Reading a minibinder interface on a DUF952 protein

A glutamate stands at the heart of this site on the target, a DUF952 domain-containing protein from Bacteroidota. It sits in a helix just after a proline and a valine, placing a negative charge directly beside a nonpolar patch.

The target sequence is: MATIYHVTTRAEWEQAQQQGFYEAASLPVEGFIHASADERQVQGVLQRYFAGQSGLVKLTIDTSKLTHELKWELAPSVGEEFPHIYGPLNVEAVVSVEQLDS

The starting binder, 88 residues long, is: QGIFARLTPAERRRLRRALRRAGRDPRAQYRAFLRFMRRIERRFGRRGRRALRYIQKIPPPSPRFQDFMAWMMRNLRRLGILPPPDQQ

Backbone model:
Amino acid sequence: MATIYHVTTRAEWEQAQQQGFYEAASLPVEGFIHASADERQVQGVLQRYFAGQSGLVKLTIDTSKLTHELKWELAPSVGEEFPHIYGPLNVEAVVSVEQLDS
Amino acid sequence: QGIFARLTPAERRRLRRALRRAGRDPRAQYRAFLRFMRRIERRFGRRGRRALRYIQKIPPPSPRFQDFMAWMMRNLRRLGILPPPDQQ
């Protein structure tokens, strides 16, 4: 099972569960959801973009269950490829949810 | 489908002019995107409001803005909103 990760708010995840799919704020702008390949990338994302925020959850996503294209694309600022989901995330692809209290 | 793929011809021209005026200065580019998104957000409803908030959270000189701009410039060229890179 190949897994990737996504950090969002508890409130946004709860809304996604009610409607059956998750839409990140990046979707209407960039057309994809930003994800992380492993825990190291997750920690980098938390430090760069979520420092000092509470109410966050980490979604563990089974890539075999995605209903939209997964692309691995370079983030020039860090020199690493990150997984990008080109559409809404079906909630059935999320196999674990961890609350991130910081 | 992202908001930029669904811009009207007038909105496309406005965005093109704003980005040409901003040039390559990251702070000027950021202000241009913010001003543009504020102008059009109501036409896109909730998706427009979420898009504006997203851009507000990635101000320069953040690494996220660097990656956003690199990707977005390619996207706008692909959509025909911006011309190809200067060839002179």
């Amino acid at each position: 099972m190949a897994t990737i990760y996504h950090v969002t708010t508890r409130a946004e995840w709860e809304q996604a569960q009610q409607q059956g799919f998750y839409e990140a704020a990046s979707l209407p702008v960039e057309g994809f959801i930003h994800a992380s390949a492993d825990e190291r990338q997750v920690q980098g994302v938390l430090q760069r973009y979520f420092a000092g925020q509470s109410g966050l959850v980490k979604l563990t996503i089974d890539t075999s269950k995605l209903t939209h294209e997964l692309k691995w694309e370079l983030a020039p600022s860090v020199g690493e490829e990150f997984p990008h989901i080109y559409g809404p995330l079906n909630v059935e692809a999320v196999v674990s949810v961890e609350q991130l209290d910081s | 489908q992202g908001i930029f793929a669904r811009l009207t011809p007038a909105e496309r021209r406005r965005l093109r002019r704003a980005l040409r005026r901003a040039g390559r200065d990251p702070r000027a580019q950021y202000r241009a995107f913010l001003r543009f998104m504020r102008r059009i957000e109501r036409r896109f409803g909730r998706r427009g409001r979420r898009a504006l908030r997203y851009i507000q959270k990635i101000p320069p000189p953040s690494p996220r803005f660097q990656d956003f701009m690199a990707w977005m410039m390619r996207n706008l060229r692909r959509l025909g909103i911006l011309p190809p890179p200067d060839q002179q």

That glutamate is Glu30. The binder meets it with Tyr54 from helix 3 and with Arg64, Phe68 and Trp71 from helix 4, while its Asp67 lies against the target's Ala75, Pro76 and Ser77. All structures and outcomes here are computed, and none has been confirmed by experiment. Substitutions are always in the binder, and each round builds on the running best, initially the starting design.

Round 1 changes aspartate 67 to tryptophan, and the variant is predicted to bind more weakly than the running best. The aspartate hydrogen-bonds to both the backbone and side chain of the target's Ser77. Tryptophan instead rests against the target's Phe32, Ala75 and His84, and the binder's Arg64 loses its hydrogen bond to target His34. New contacts nearby apparently do not repay these losses.

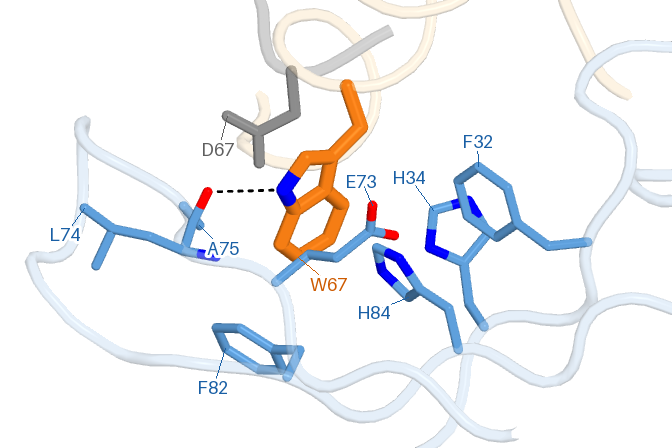
Aspartate 67 to tryptophan, with the old side chain gray, the new one orange and target residues, including Phe32, Ala75 and His84, blue. Here and below, any dashes link polar atoms that lie close in one sampled model; only those that persist from model to model count as bonds in the text.

Round 2 tries arginine 47 to lysine, and binding holds steady, per the model. This helix 3 arginine leans on the target's Pro28, which lysine only grazes. With the positive charge preserved, that packing seems to matter little. The running best keeps arginine.

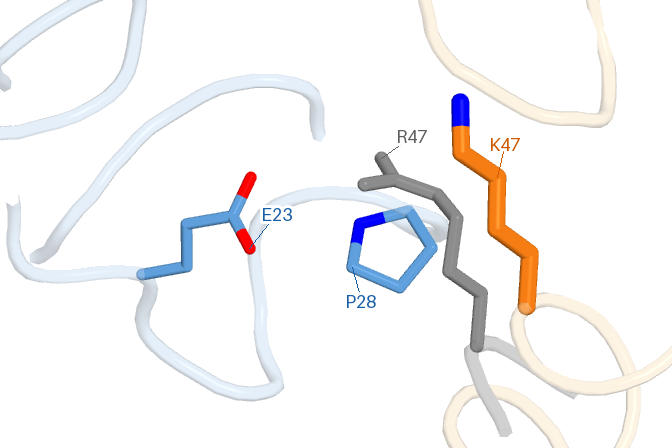
Arginine 47 to lysine, with target Glu23 and Pro28.

In round 3, under isoleucine 3 to phenylalanine and tyrosine 54 to phenylalanine, the interface is predicted to become far weaker. The binder's loop residue Ile3 holds the target's Pro28 through packing and a backbone hydrogen bond, while Tyr54 hydrogen-bonds to target Glu30 and His34. The variant cannot be placed reliably. Losing the tyrosine hydroxyl is a plausible cause, but so is added bulk at position 3.

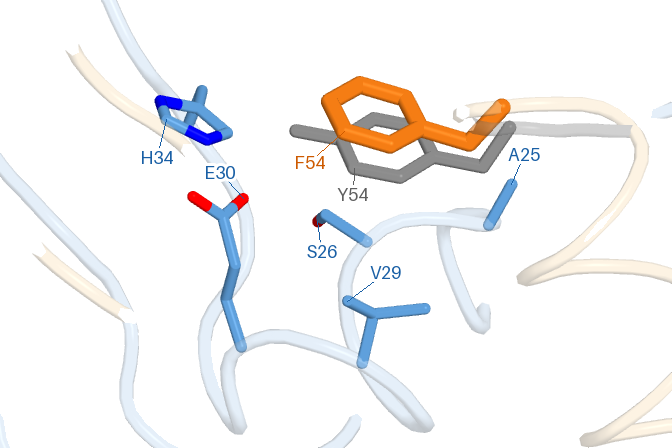
Tyrosine 54 to phenylalanine, overlaid on the earlier pose, with target Val29, Glu30 and His34.

Round 4 pairs arginine 50 to tyrosine with proline 63 to asparagine, and the variant is expected to bind much more weakly. Arg50, in helix 3, forms a salt bridge with the target's Glu12 and a hydrogen bond to its Glu23 backbone. Pro63, in helix 4, only brushes the target. No dependable arrangement emerges, and although tyrosine cannot supply the salt bridge, either change could be responsible.

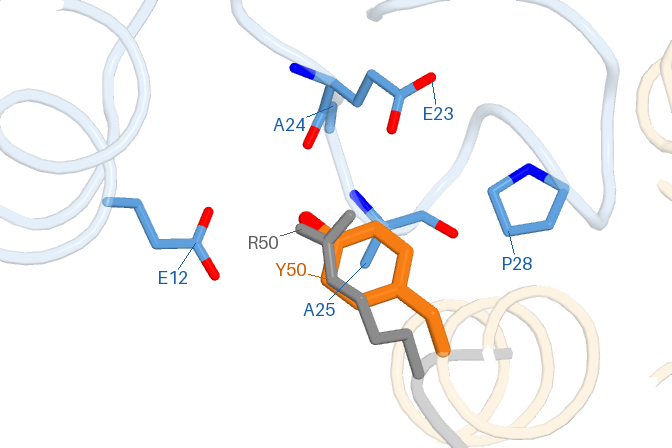
Arginine 50 to tyrosine, overlaid on the earlier pose, with target Glu12 and Glu23.

Round 5 tries tyrosine 54 to methionine with aspartate 67 to isoleucine, and modelled binding drops. The binder sits differently, with Met54 against the target's Glu23, Ala24, Ala25 and Pro28, and Ile67 against its Phe50 and Leu56. The hydrogen bonds of both original side chains are gone, suggesting that they help set the binder's orientation.

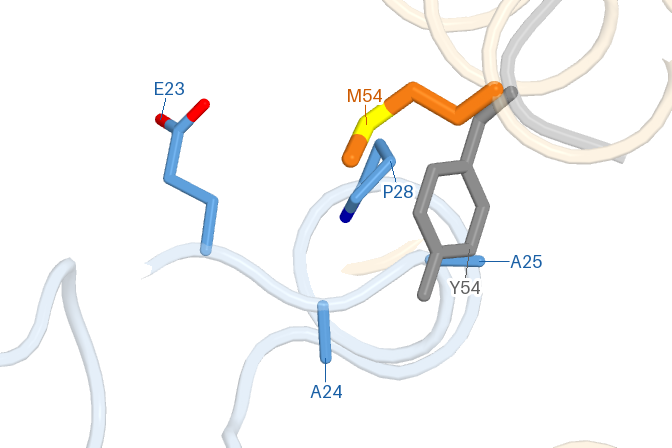
Tyrosine 54 to methionine, with the old binder overlaid on the new pose, beside target Glu23, Ala24, Ala25 and Pro28.

In round 6, under aspartate 67 to leucine alone, the predicted interface becomes far weaker. Leucine is close to aspartate in size and branching, but its side chain cannot accept hydrogen bonds from the target's Ser77. The binder's placement becomes uncertain, so shape alone seems insufficient here.

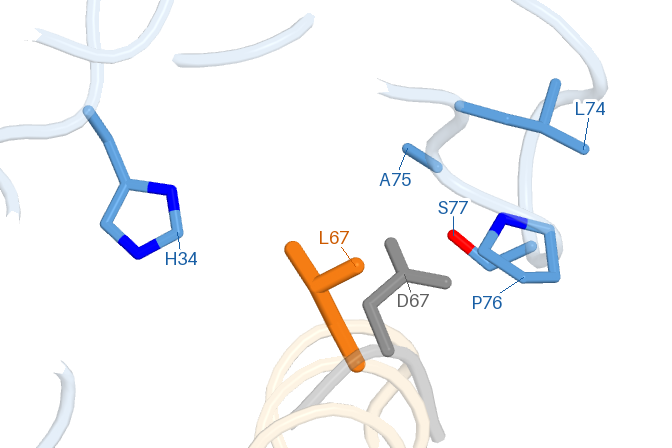
Aspartate 67 to leucine, overlaid on the earlier pose, with target Ala75, Pro76 and Ser77.

Round 7 combines tyrosine 54 to valine with arginine 64 to tyrosine, and much weaker binding is expected. Arg64 forms a salt bridge with the target's Glu30, hydrogen-bonds to its His34 and lies against its Tyr49. The pair of substitutions thus disturbs both polar partners of Glu30, which may explain why no trustworthy pose results.

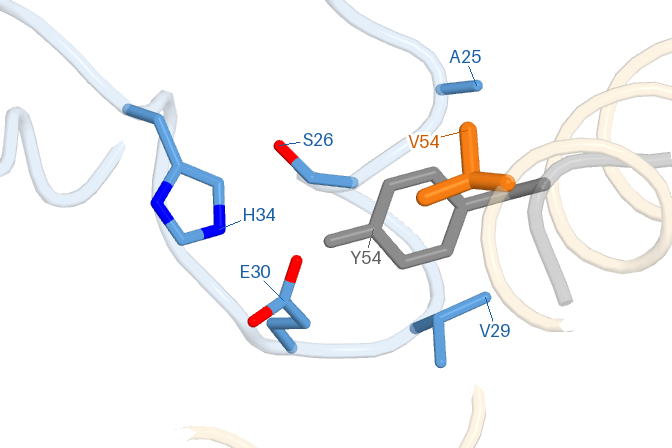
Tyrosine 54 to valine, with target Val29, Glu30 and His34.

Round 8 tries tyrosine 54 to leucine alone, and binding drops sharply, per the model. Besides making hydrogen bonds, the tyrosine nestles against the target's Ala25, Ser26, Val29 and Glu30. Leucine has neither the flat ring nor the hydroxyl, and the variant finds no settled position. A merely hydrophobic side chain appears inadequate.

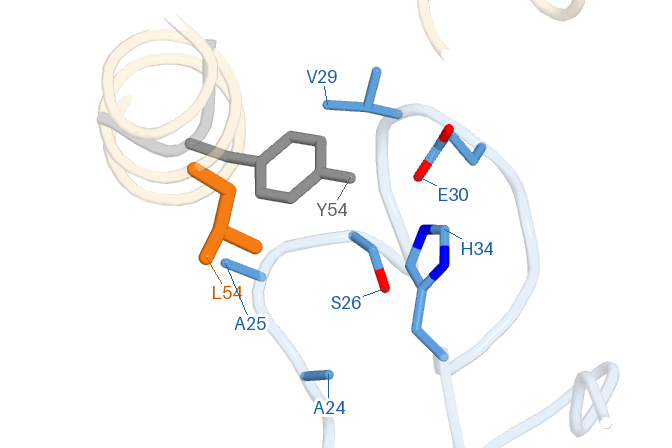
Tyrosine 54 to leucine, overlaid on the earlier pose, with target Ala25, Ser26, Val29 and Glu30.

In round 9, under tyrosine 54 to arginine and methionine 72 to glutamine, the interface is predicted to weaken greatly. Arginine might seem a natural partner for Glu30, yet it only skims the target's Ala25. In helix 4, Gln72 gives up the methionine's contact with target Val29. The binder shifts and its Arg64 leaves target His34, plausibly because packing has loosened at both substituted positions.

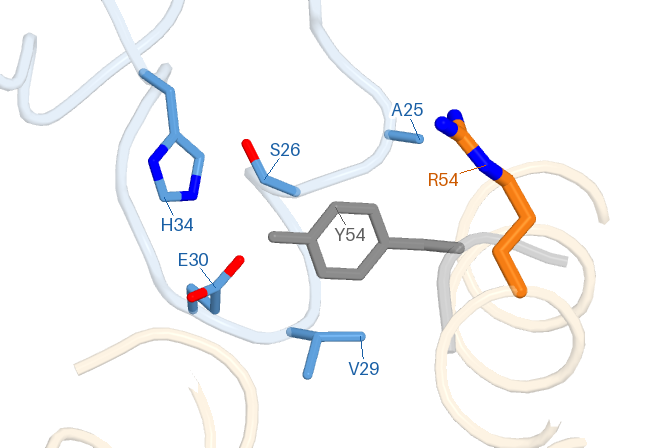
Tyrosine 54 to arginine, with target Ala25, Val29 and Glu30.

Round 10 changes tryptophan 71 to phenylalanine, and the variant is expected to bind more strongly than the running best. Tryptophan lies against the target's Glu30 and Phe32, whereas phenylalanine reaches Phe32, His34, Leu74, Ala75 and His84. The smaller ring seems to fit better among these aromatic and aliphatic groups. The binder's Arg74 also gains a salt bridge to target Glu73, although Asp67 loses contact with target Pro76. Phe71 is carried forward.

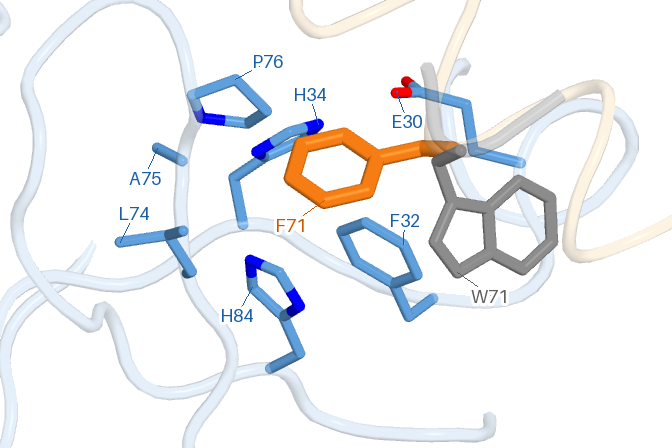
Tryptophan 71 to phenylalanine, with target Phe32, His34, Leu74, Ala75 and His84.

Round 11 tries glycine 2 to serine with tyrosine 54 to arginine, and predicted binding falls steeply. Gly2, in a loop, scarcely meets the target's Pro28, while Tyr54 in the running best still has its packing and its hydrogen bond to target Glu30. The variant has no reliable placement. Round 8 makes the lost tyrosine the likelier cause, though serine is not tested alone.

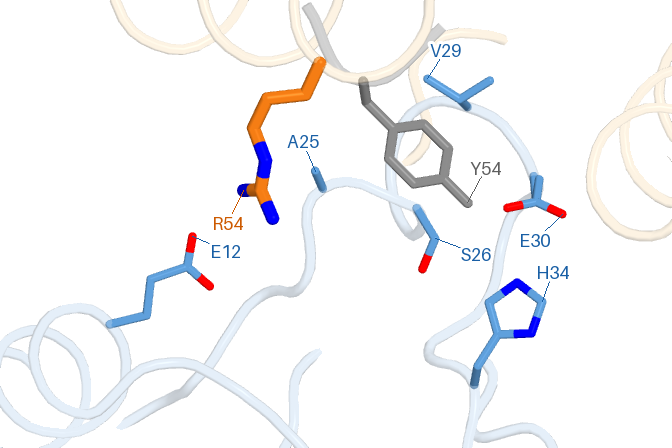
Tyrosine 54 to arginine, overlaid on the earlier pose, with target Ala25, Ser26, Val29 and Glu30.

In round 12, under glutamine 66 to threonine, the modelled interface becomes neither stronger nor weaker. The glutamine, in helix 4, touches the target's Ser77, while the shorter threonine makes no lasting contact. That touch appears dispensable, and the running best stays unchanged.

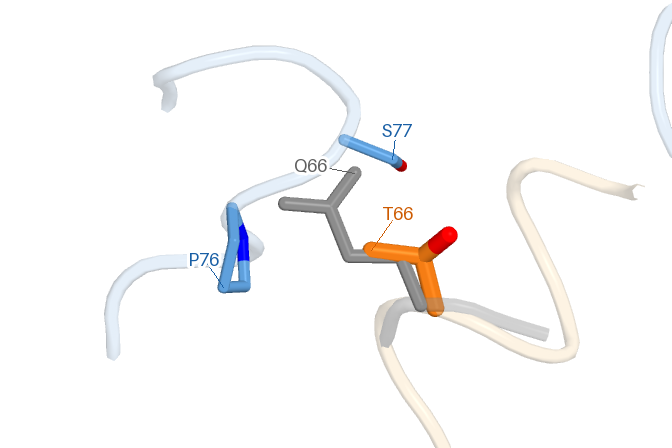
Glutamine 66 to threonine, with target Pro76 and Ser77.

Round 13 joins tyrosine 30 to histidine with alanine 70 to valine, and the variant is predicted to bind more strongly. The binder's position 30, in helix 2, has no consistent target contact before or after. Position 70, in helix 4, rests on the target's Pro76 in both designs. Valine may cover the proline ring more fully, but the contacts do not explain the gain or assign it to either substitution. Both are carried forward.

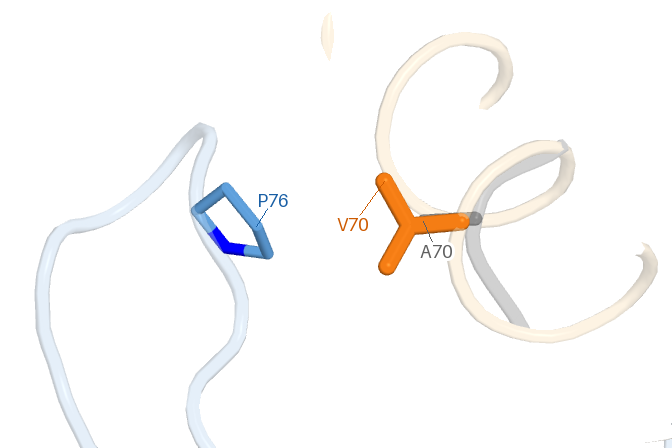
Alanine 70 to valine, with target Pro76.

Round 14 tries aspartate 67 to serine with phenylalanine 71 to tryptophan, and binding drops sharply, per the model. The binder can no longer be positioned with confidence. Serine is polar but may be too short to reproduce the aspartate's bonds to target Ser77, and tryptophan restores the less favored ring beside target Phe32. Their effects cannot be separated.

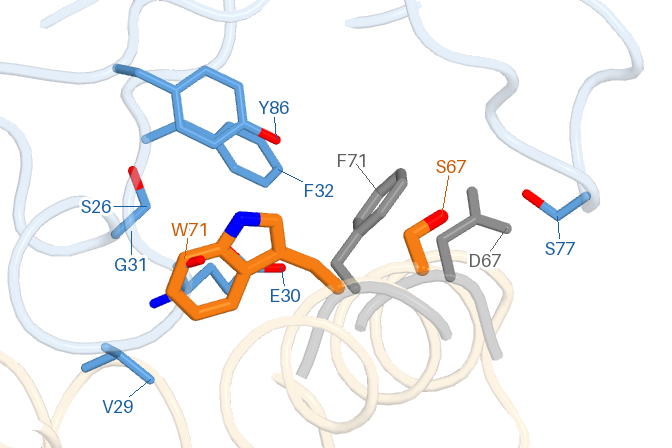
Aspartate 67 to serine and phenylalanine 71 to tryptophan, overlaid on the earlier pose, with target Glu30, Phe32 and Ser77.

In round 15, under arginine 64 to alanine and aspartate 67 to histidine, the computed interface becomes far weaker. Ala64 still touches the target's Tyr49 but cannot bond to Glu30 or His34. His67 lies against the target's His34 and Ala75, leaving Ser77, and the binder's Phe71 loses contact with His34. Packing again seems a poor replacement for well-placed polar bonds.

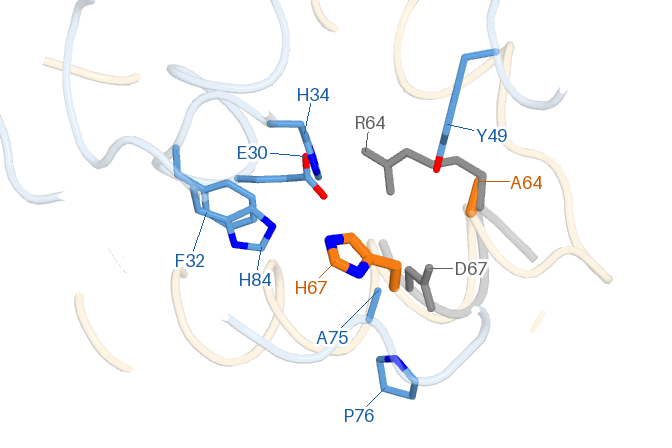
Arginine 64 to alanine and aspartate 67 to histidine, with target Glu30, His34, Tyr49 and Ala75.

Round 16 combines proline 63 to threonine with phenylalanine 71 to leucine, and much weaker binding is expected. In the running best, Phe71 touches the target's Glu30, Phe32, His34, Ala75 and His84, of which leucine keeps only Phe32. The binder's Asn75 also loses its hydrogen bond to the backbone of target Val29. Thr63 settles against target Ser77 and other packing appears, so the missing ring is the likelier culprit, though replacing proline may contribute.

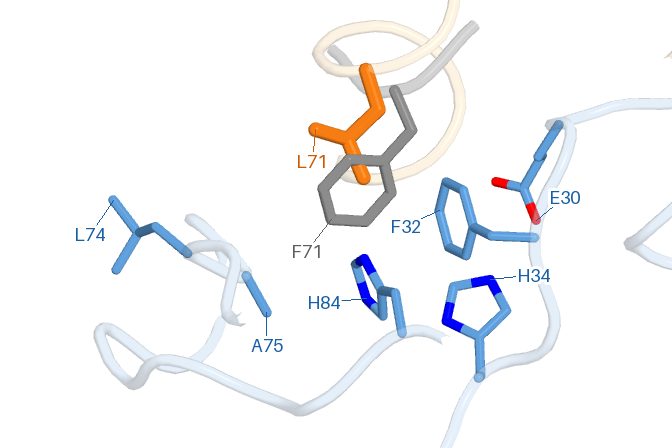
Phenylalanine 71 to leucine, with target Phe32, His34, Ala75 and His84.

Round 17 tries aspartate 67 to valine, and modelled binding falls far below the running best. Valine makes only glancing contact with the target's His34, Ala75 and Ser77, and the hydrogen bonds to Ser77 vanish. The binder also loses the Arg64 salt bridge and the Asn75 hydrogen bond, suggesting that Asp67 helps seat the whole of helix 4.

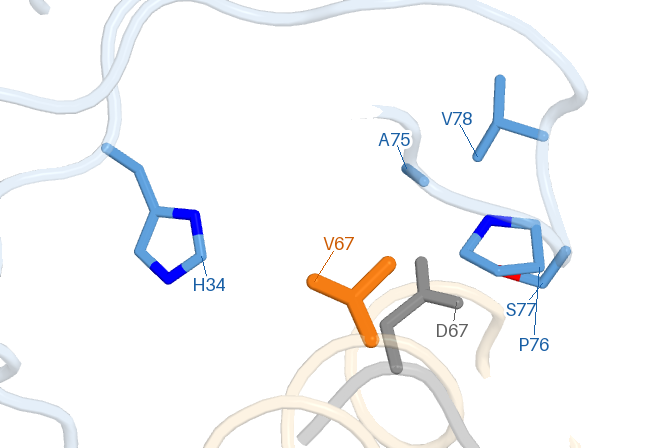
Aspartate 67 to valine, with target His34, Ala75 and Ser77.

The best design overall is that of round 13, carrying tyrosine 30 to histidine, alanine 70 to valine and tryptophan 71 to phenylalanine. It is predicted to bind far better than the start, with a confidently modelled interface.

Its sequence is: QGIFARLTPAERRRLRRALRRAGRDPRAQHRAFLRFMRRIERRFGRRGRRALRYIQKIPPPSPRFQDFMVFMMRNLRRLGILPPPDQQ

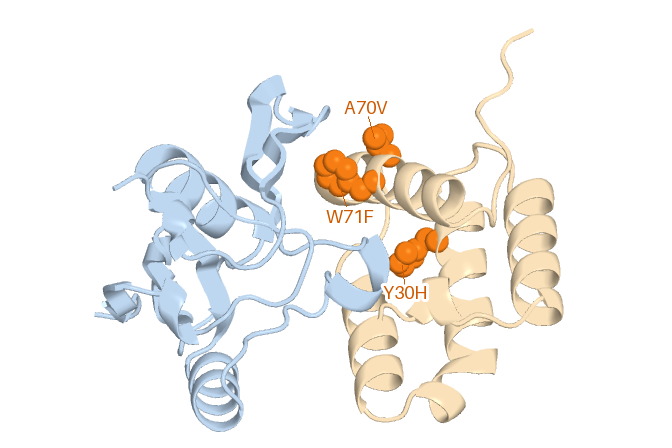
The whole final complex, with the target pale blue, the binder pale orange and side chains that differ from the start as orange spheres.

The predictions favor a binder that meets the target's Glu30 with tyrosine at position 54 and arginine at 64, and that hydrogen-bonds to its Ser77 through aspartate at 67. They prefer phenylalanine at 71, among the target's Phe32, His34, Ala75 and His84. Single substitutions support the choices at 54, 67 and 71, whereas Arg64 is only changed alongside other residues.

Around this core, the favored design covers the target's Pro28 and Val29 with nonpolar Ile3, Phe4, Ile55, Phe68 and Met72, and its Pro76 with Val70. The binder's Arg47, Arg50 and Arg74 pair with the target's Glu23, Glu12 and Glu73, respectively. Lysine at 47 and threonine at 66 appear tolerated. The predictions argue against giving up the tyrosine at 54, trading the hydrogen bonds at 67 for hydrophobic bulk, and using a larger ring or, less certainly, an aliphatic side chain at 71.